# Reading a nanobody interface on a TerB family protein

One arginine stands out in this site: it is the only basic side chain on a helical surface that otherwise offers greasy residues and a few acids. The target is a TerB family tellurite resistance protein from Spirosoma, and the binder is a nanobody, which reaches its target through three loops, CDR1 to CDR3. All structures and binding effects described here are computed, not measured, and they may be mistaken.

Target sequence: MYSPEISLGFGSIVYALSKLDGHVQKEETQIAQFLLSEGPHSALALSGYFLRESVQESAEDAYAFGMRRLIDKRAELTERTKRRFVTILLRVARSHEGMSPAELLFIRTFWRDIQPL

Starting nanobody sequence: QVQLVESGGGLVQAGGSLRLSCAASGSTSGLLEMGWYRQAPGKQRELVATINKFGVIKYADSVKGRFTISRDNAKNTVYLQMNSLKPEDTAVYYCRHKFLTSSSTVSYWGQGTQVTVSS

In silico complex, binder last:
């Protein structure tokens, strides 16, 4: 489907969403792990997520890293893949207490940022 | 290139208020975070307040409840409302914008604006 670099980048973006409030919740981590395991190159996507969690990388830095990976491989991003990425983010954001305003804005921002790719 | 221009600094008595502004010239494409930092003489530059592209705000503990960061995207401007000022808030205040570029993440800094709080 798409290259490992996209999977690495998206794992980092899912981490950025989870980190928005400064602390990653166990329920979010569990859902993120499940959903990233279902995608291509799952081991690398999980590494993109959990390595950042281990060093407590900021949400904005993780987002920048992830987007750079997606931009570098933009020729591989189909409209179907872009929509699937947004769907995964929505599922993670809704995982335990509903979606916060910051999470909603994050997902809208991601959708806006990937559209011209 | 992005250029940042701070304004609003000055001399104020303890308990007073100031509002800092930072206007960005140029494109905001790729903007990740805007914020305010300060540096008192002989000290390291420290974070005061940031607001990222997702609307998430962070404050240094020393300013929580007294300072408010906000932005006006139409004017490409970030603000810092500083209330209940203390002599310990005396510093040069710097505006910072962090951007995602095609190859890296870059920060732009303003020239700084002096805030002096007299007791």

Residues are numbered sequentially along each chain. The arginine is the target's Arg68. Around it lie the target's acids Glu60, Asp61 and Asp113, and a nonpolar group that includes Leu20, Tyr63, Ala64, Met67, Ile71, Leu105 and Phe106. The starting nanobody is the first working design. The model does not place it reliably on the target, so its contacts cannot yet be read.

## 1. Leu32Phe and Phe54Trp

This candidate carries two mutations in the nanobody: Leu32Phe in CDR1 and Phe54Trp in CDR2. Both replace a nonpolar side chain with a larger or differently shaped aromatic one. What the old residues touch is not known, because the pose is unreliable.

The candidate ranks lower than the working design, which stays as it is. Its own pose is no clearer, so the contacts give no reason, and the two mutations cannot be told apart.

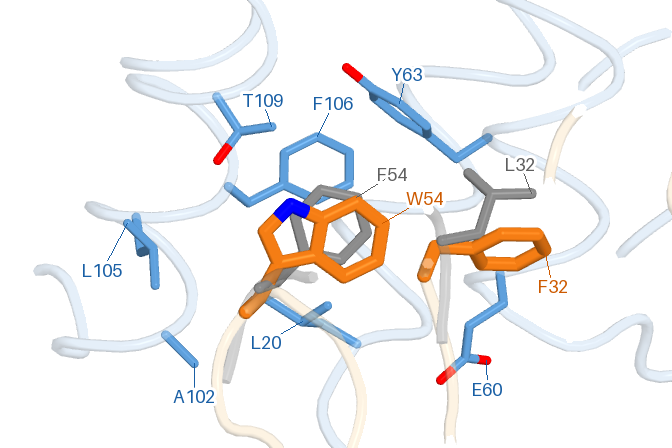
Leu32Phe and Phe54Trp, with the old side chains in gray, the new ones orange and target residues including Leu20, Glu60, Tyr63 and Phe106 in blue. Only one of the repeated predictions is pictured each time, with dashes for its possible hydrogen bonds; only those that persist from model to model count as bonds in the text.

## 2. Val56Lys

Val56 lies in the nanobody's CDR2, and its contacts are also unresolved. The mutation replaces a compact nonpolar side chain with a long, positively charged one.

The predicted effect is negative, and the working design is kept. No dependable contacts appear for Lys56 either. A charged group may simply suit this spot less well than a nonpolar one.

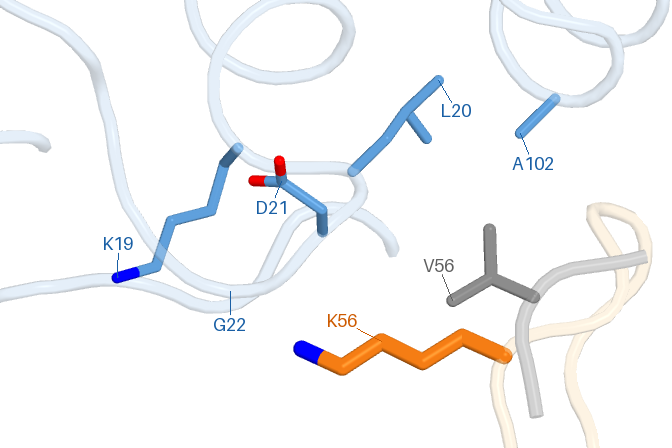
Val56Lys, drawn with the target's Lys19, Leu20, Asp21, Gly22 and Ala102.

## 3. Leu100Arg

Leu100 is in CDR3 of the nanobody, again without a trustworthy set of contacts. Here arginine brings a positive charge and greater length in place of a nonpolar side chain.

By the score, this candidate is inferior to the working design and is set aside. The pose remains unclear. One possible reason is that a charge is poorly suited to a nonpolar position.

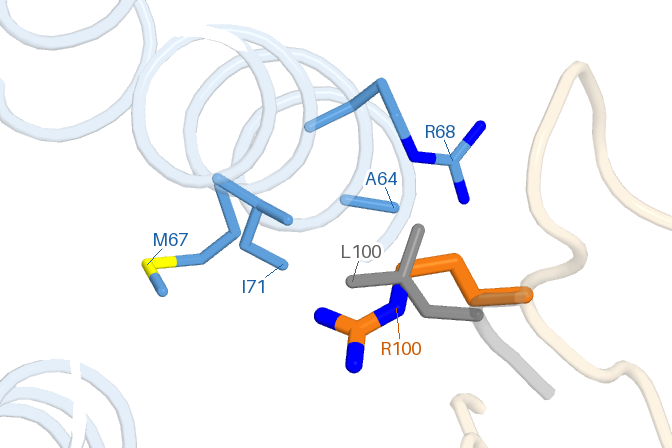
Leu100Arg, drawn with the target's Ala64, Met67, Arg68 and Ile71.

## 4. Phe54Leu and Thr105Ser

Two nanobody mutations come together: Phe54Leu in CDR2, which removes an aromatic ring, and Thr105Ser in CDR3, which trims a small polar side chain. Neither old residue has contacts that can be read with confidence.

The candidate comes out behind in the prediction, so nothing is carried forward. The new contacts are equally uncertain, and the pair does not show which mutation matters.

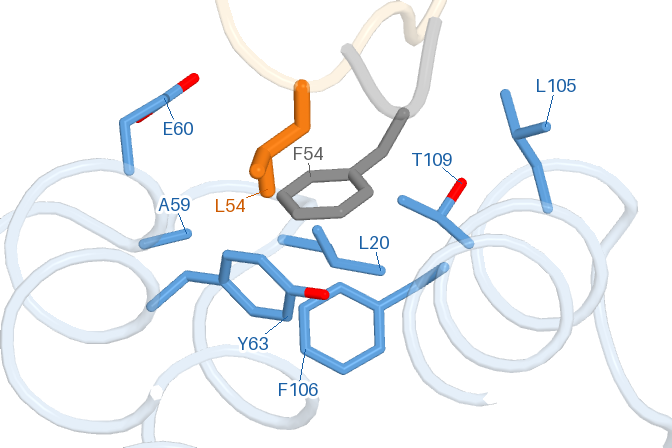
Phe54Leu, drawn with target residues including Leu20, Tyr63, Leu105 and Phe106.

## 5. Gly55Asn

Gly55 sits in CDR2, next to Phe54. It has no side chain, and its place at the interface is unresolved. Asparagine adds a polar side chain of modest size.

This candidate ranks higher and becomes the working design. The pose can now be read, with the nanobody's Asn55 resting against the target's Leu105. The gain may come from this added contact, since glycine has no side chain to offer.

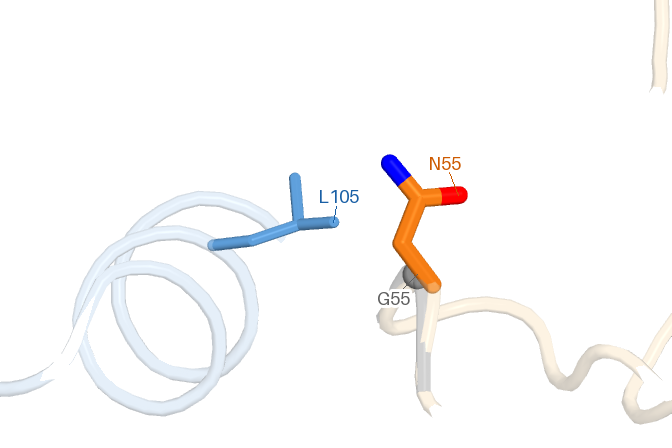
Gly55Asn, drawn beside the target's Leu105.

## 6. Ser103Asp

Ser103, in the nanobody's CDR3, has only a marginal contact with the target's Arg68. The mutation puts a negative charge near that positive one.

The prediction shows essentially no change, and the working design stands. Asp103 makes the same marginal contact as the serine did. Opposite charges attract, but here the new side chain probably does not engage the arginine closely enough to matter.

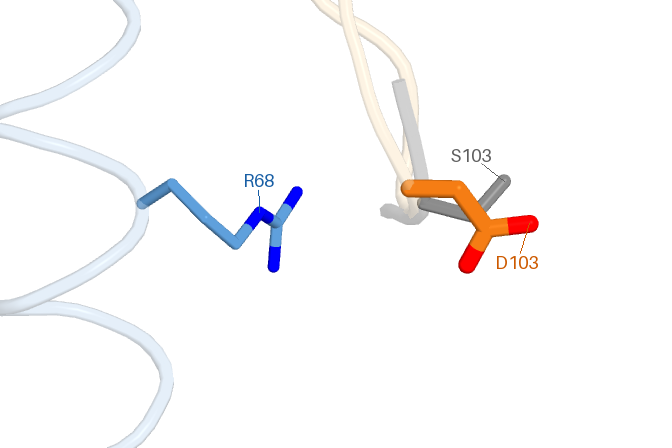
Ser103Asp, drawn with the target's Arg68.

## 7. Lys53Tyr and Ser104Gln

Lys53, in CDR2, lies against the target's Tyr63 and forms a salt bridge with Asp113, though the target's Arg112, of like charge, is also near. Ser104, in CDR3, makes a hydrogen bond to Arg68 through its backbone. The candidate changes both, to tyrosine and glutamine.

It is predicted to impair binding by a wide margin, and the working design is retained. The pose is no longer reliable. Losing the lysine's charge, and with it the salt bridge, is a plausible cause, but the glutamine may contribute.

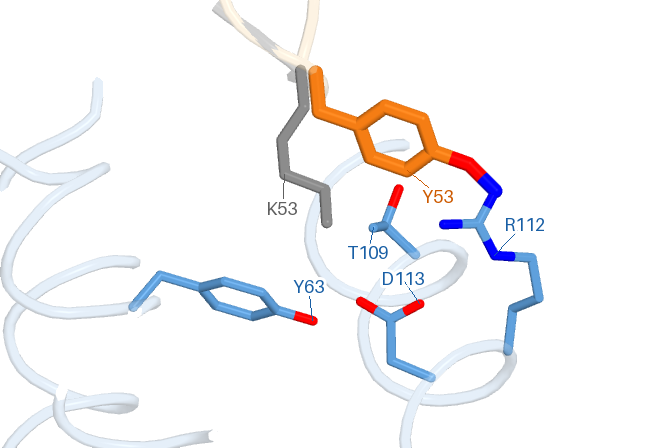
Lys53Tyr, drawn with the target's Tyr63, Thr109, Arg112 and Asp113.

## 8. Ser104Arg

Ser104 is now changed alone. In the working design its backbone still hydrogen-bonds to the target's Arg68, and the new side chain is long and positively charged.

The candidate scores about level with the working design, which does not change. Arg104 keeps no lasting contact with the target. The backbone hydrogen bond therefore seems to add little to the predicted binding.

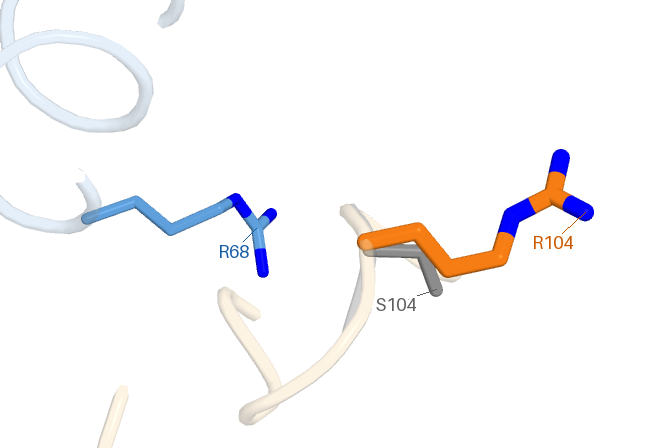
Ser104Arg, drawn with the target's Arg68.

## 9. Leu32Met

In CDR1, the nanobody's Leu32 sits against the target's Ala64. Methionine is also nonpolar, but longer and unbranched.

The candidate ranks lower, so leucine stays. The pose becomes unreliable, and no new contacts can be read. Since the two side chains are similar in character, the contacts do not explain the loss.

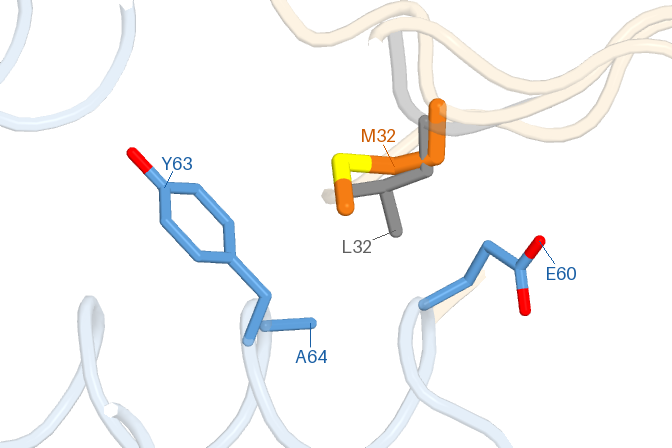
Leu32Met, drawn with the target's Glu60, Tyr63 and Ala64.

## 10. Glu33Lys and Ser104Gly

The nanobody's Glu33, in CDR1, lies close to the target's Glu60, so two negative charges face each other. Ser104 still offers its backbone hydrogen bond to Arg68. This candidate reverses the charge at 33 and removes the side chain at 104.

It is superior by the score, and both mutations enter the working design. Lys33 now forms a salt bridge with Glu60, while Gly104 keeps only a slight contact with Arg68. Replacing repulsion with attraction is the likelier source of the gain, although the mutations were not tested separately.

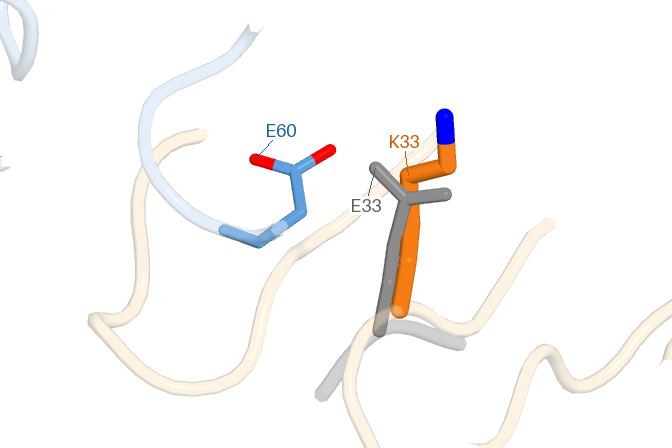
Glu33Lys, drawn with the target's Glu60.

## 11. Phe54Ile

Phe54, in CDR2, now has a readable role: it lies against the target's Leu20, Tyr63, Phe106 and Thr109. Isoleucine is nonpolar too, but smaller and without a ring.

The predicted effect is strongly negative, and the phenylalanine is kept. Ile54 has no dependable contacts. The smaller side chain probably cannot fill the space that the aromatic ring does.

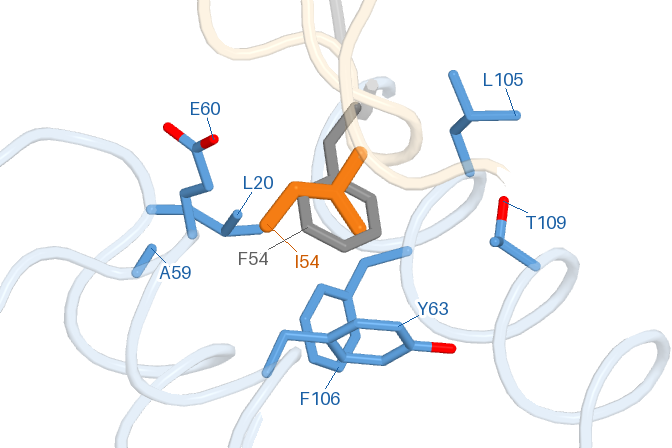
Phe54Ile, drawn with target residues including Leu20, Tyr63, Phe106 and Thr109.

## 12. Phe54Leu

The same nanobody residue, with the same four target neighbors, is changed to leucine, this time with no companion mutation.

This candidate falls far behind in the prediction, and the working design is unchanged. Again the pose is not reliable. Leucine, like isoleucine, is nonpolar but lacks the ring, which suggests that greasiness alone is not enough here.

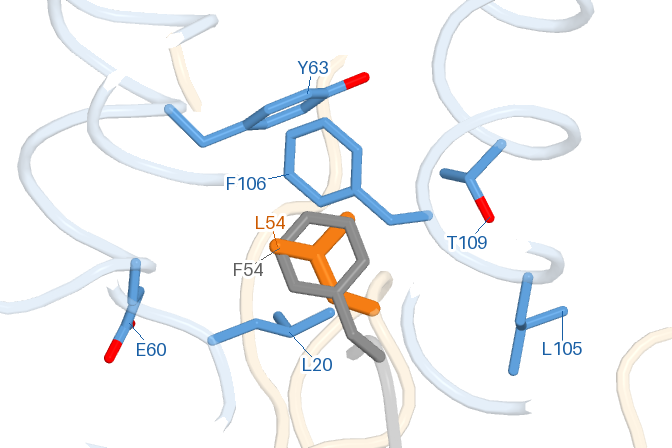
Phe54Leu, drawn with target residues including Leu20, Tyr63, Phe106 and Thr109.

## 13. Leu32Arg and Thr101Gly

Leu32, in CDR1, touches the target's Glu60 and Ala64. Thr101, in CDR3, makes a backbone hydrogen bond to Arg68. The candidate places a charged arginine at 32 and a glycine at 101.

It ranks far lower, and neither mutation is carried forward. No trustworthy contacts remain at either position. A charge replacing the nonpolar leucine may be to blame, but the glycine's share is unknown.

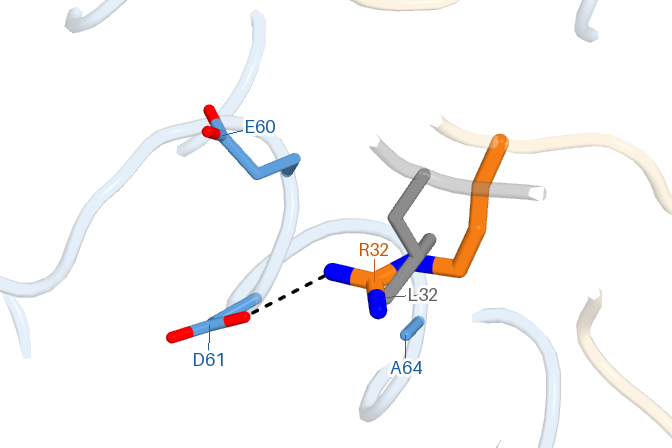
Leu32Arg, drawn with the target's Glu60, Asp61 and Ala64.

## 14. Leu100Met

The nanobody's Leu100, in CDR3, rests against the target's Ala64. Methionine keeps the position nonpolar while making the side chain longer.

The candidate is predicted to improve binding by a large margin, and it becomes the working design. Met100 still touches Ala64, with no other contact change to account for so large a gain. The longer side chain may fit better, but the contacts alone do not show it.

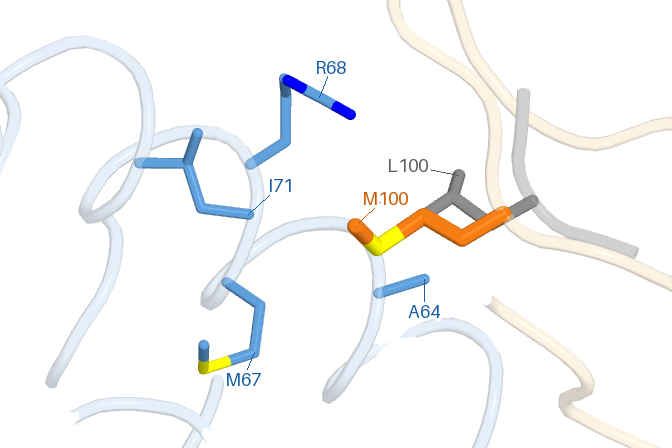
Leu100Met, drawn with the target's Ala64, Met67, Arg68 and Ile71.

## 15. Leu32Phe

Leu32 is in contact with the target's Glu60 and Ala64. Phenylalanine, bulkier and aromatic, replaces it here on its own.

By the score, the candidate is far inferior, and leucine is retained. The new pose cannot be trusted. Extra bulk may be poorly accommodated, though that would not explain why the slimmer methionine also fell short.

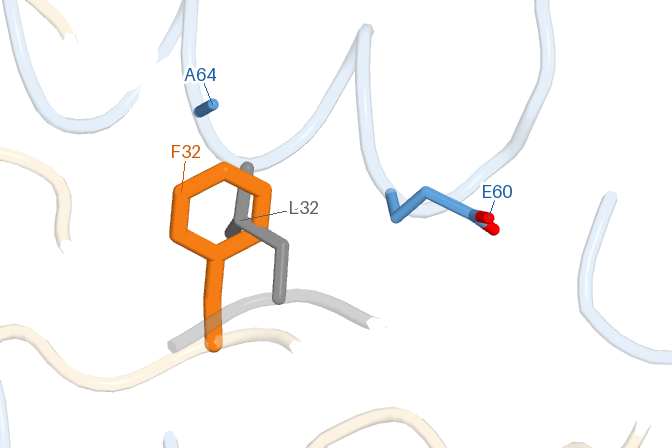
Leu32Phe, drawn with the target's Glu60 and Ala64.

## 16. Thr105Asn

Thr105, in the nanobody's CDR3, has only a slight contact with the target's Asp61. Asparagine is a little larger and carries a polar amide.

The candidate comes out ahead in the prediction and becomes the working design. Asn105 hydrogen-bonds to both Asp61 and Arg68. Elsewhere, Met100 gains contact with Arg68, while Thr101 loses its backbone hydrogen bond to that residue. The amide's polar contacts are a likely reason for the gain.

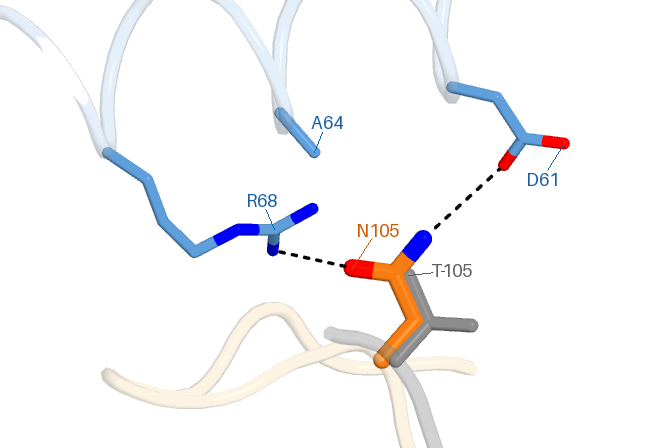
Thr105Asn, drawn with the target's Asp61, Ala64 and Arg68.

## 17. Gly104Leu

Gly104, in CDR3, makes slight contact with the target's Arg68. Leucine gives this position a nonpolar side chain.

The predicted ranking hardly moves, so the working design keeps its glycine. The backbones of Leu104 and Thr101 now both hydrogen-bond to Arg68. That these bonds bring no visible benefit agrees with the earlier result for arginine at 104.

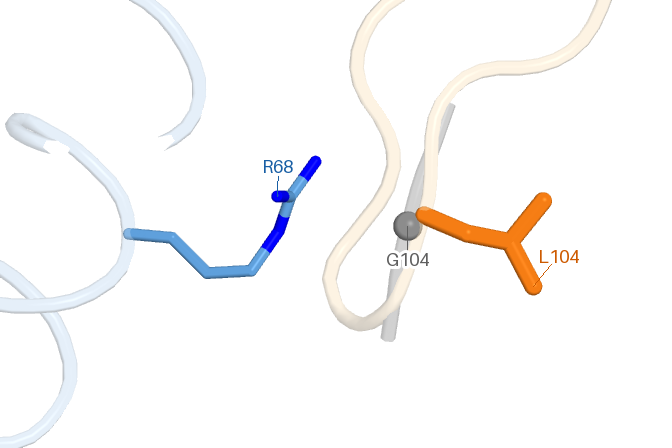
Gly104Leu, drawn with the target's Arg68.

## The final design

The best design overall is the one reached with Thr105Asn. It carries Glu33Lys, Gly55Asn, Leu100Met, Ser104Gly and Thr105Asn, and it ranks far higher than the starting nanobody.

Final nanobody sequence: QVQLVESGGGLVQAGGSLRLSCAASGSTSGLLKMGWYRQAPGKQRELVATINKFNVIKYADSVKGRFTISRDNAKNTVYLQMNSLKPEDTAVYYCRHKFMTSSGNVSYWGQGTQVTVSS

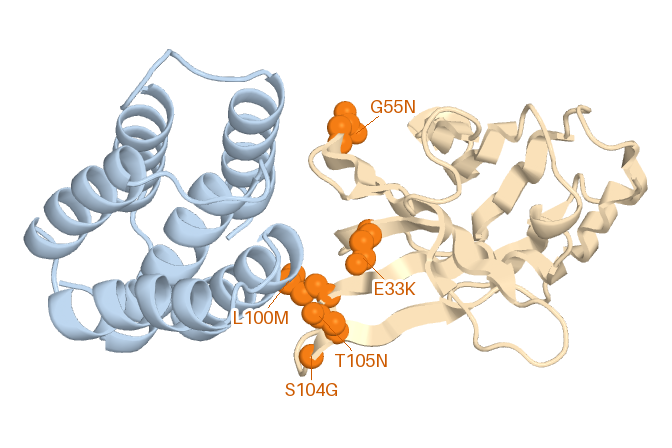
The whole final complex, with the target in pale blue, the nanobody in pale orange and the side chains that differ from the start as orange spheres.

## What this target wants from a binder

The predictions favor a nonpolar core ringed by matched charges. At its center, the nanobody's Phe54 meets the target's Leu20, Tyr63, Phe106 and Thr109. Leucine and isoleucine both fail there when tried alone, so an aromatic ring seems to be needed. Tryptophan was tried only alongside another mutation, which leaves it unsettled.

Position 32 favors leucine, which sits against Ala64. Methionine and phenylalanine each do worse alone, and arginine does worse in a pair. Position 100 favors methionine, which reaches Ala64, Met67 and Arg68; leucine is weaker in the prediction, and arginine ranked below leucine. Val56 touches Leu20, and lysine is disfavored there. Asn55 adds contact with Leu105.

Around this core, the target's acids call for positive charge. Lys33 pairs with Glu60, Lys53 with Asp113 and Lys98 with Asp61. The support for Lys33 and Lys53 comes from paired mutations, so it is suggestive only, and Lys98 was never varied. Asn52, also untested, hydrogen-bonds to Glu60. At position 105, a polar asparagine that engages Asp61 and Arg68 is favored over threonine.

Positions 103 and 104 appear tolerant: the single mutations tried there changed little, even when they altered contacts with Arg68. What the predictions advise against is a negative charge facing Glu60, a charged side chain in the nonpolar core, and the loss of the ring at position 54.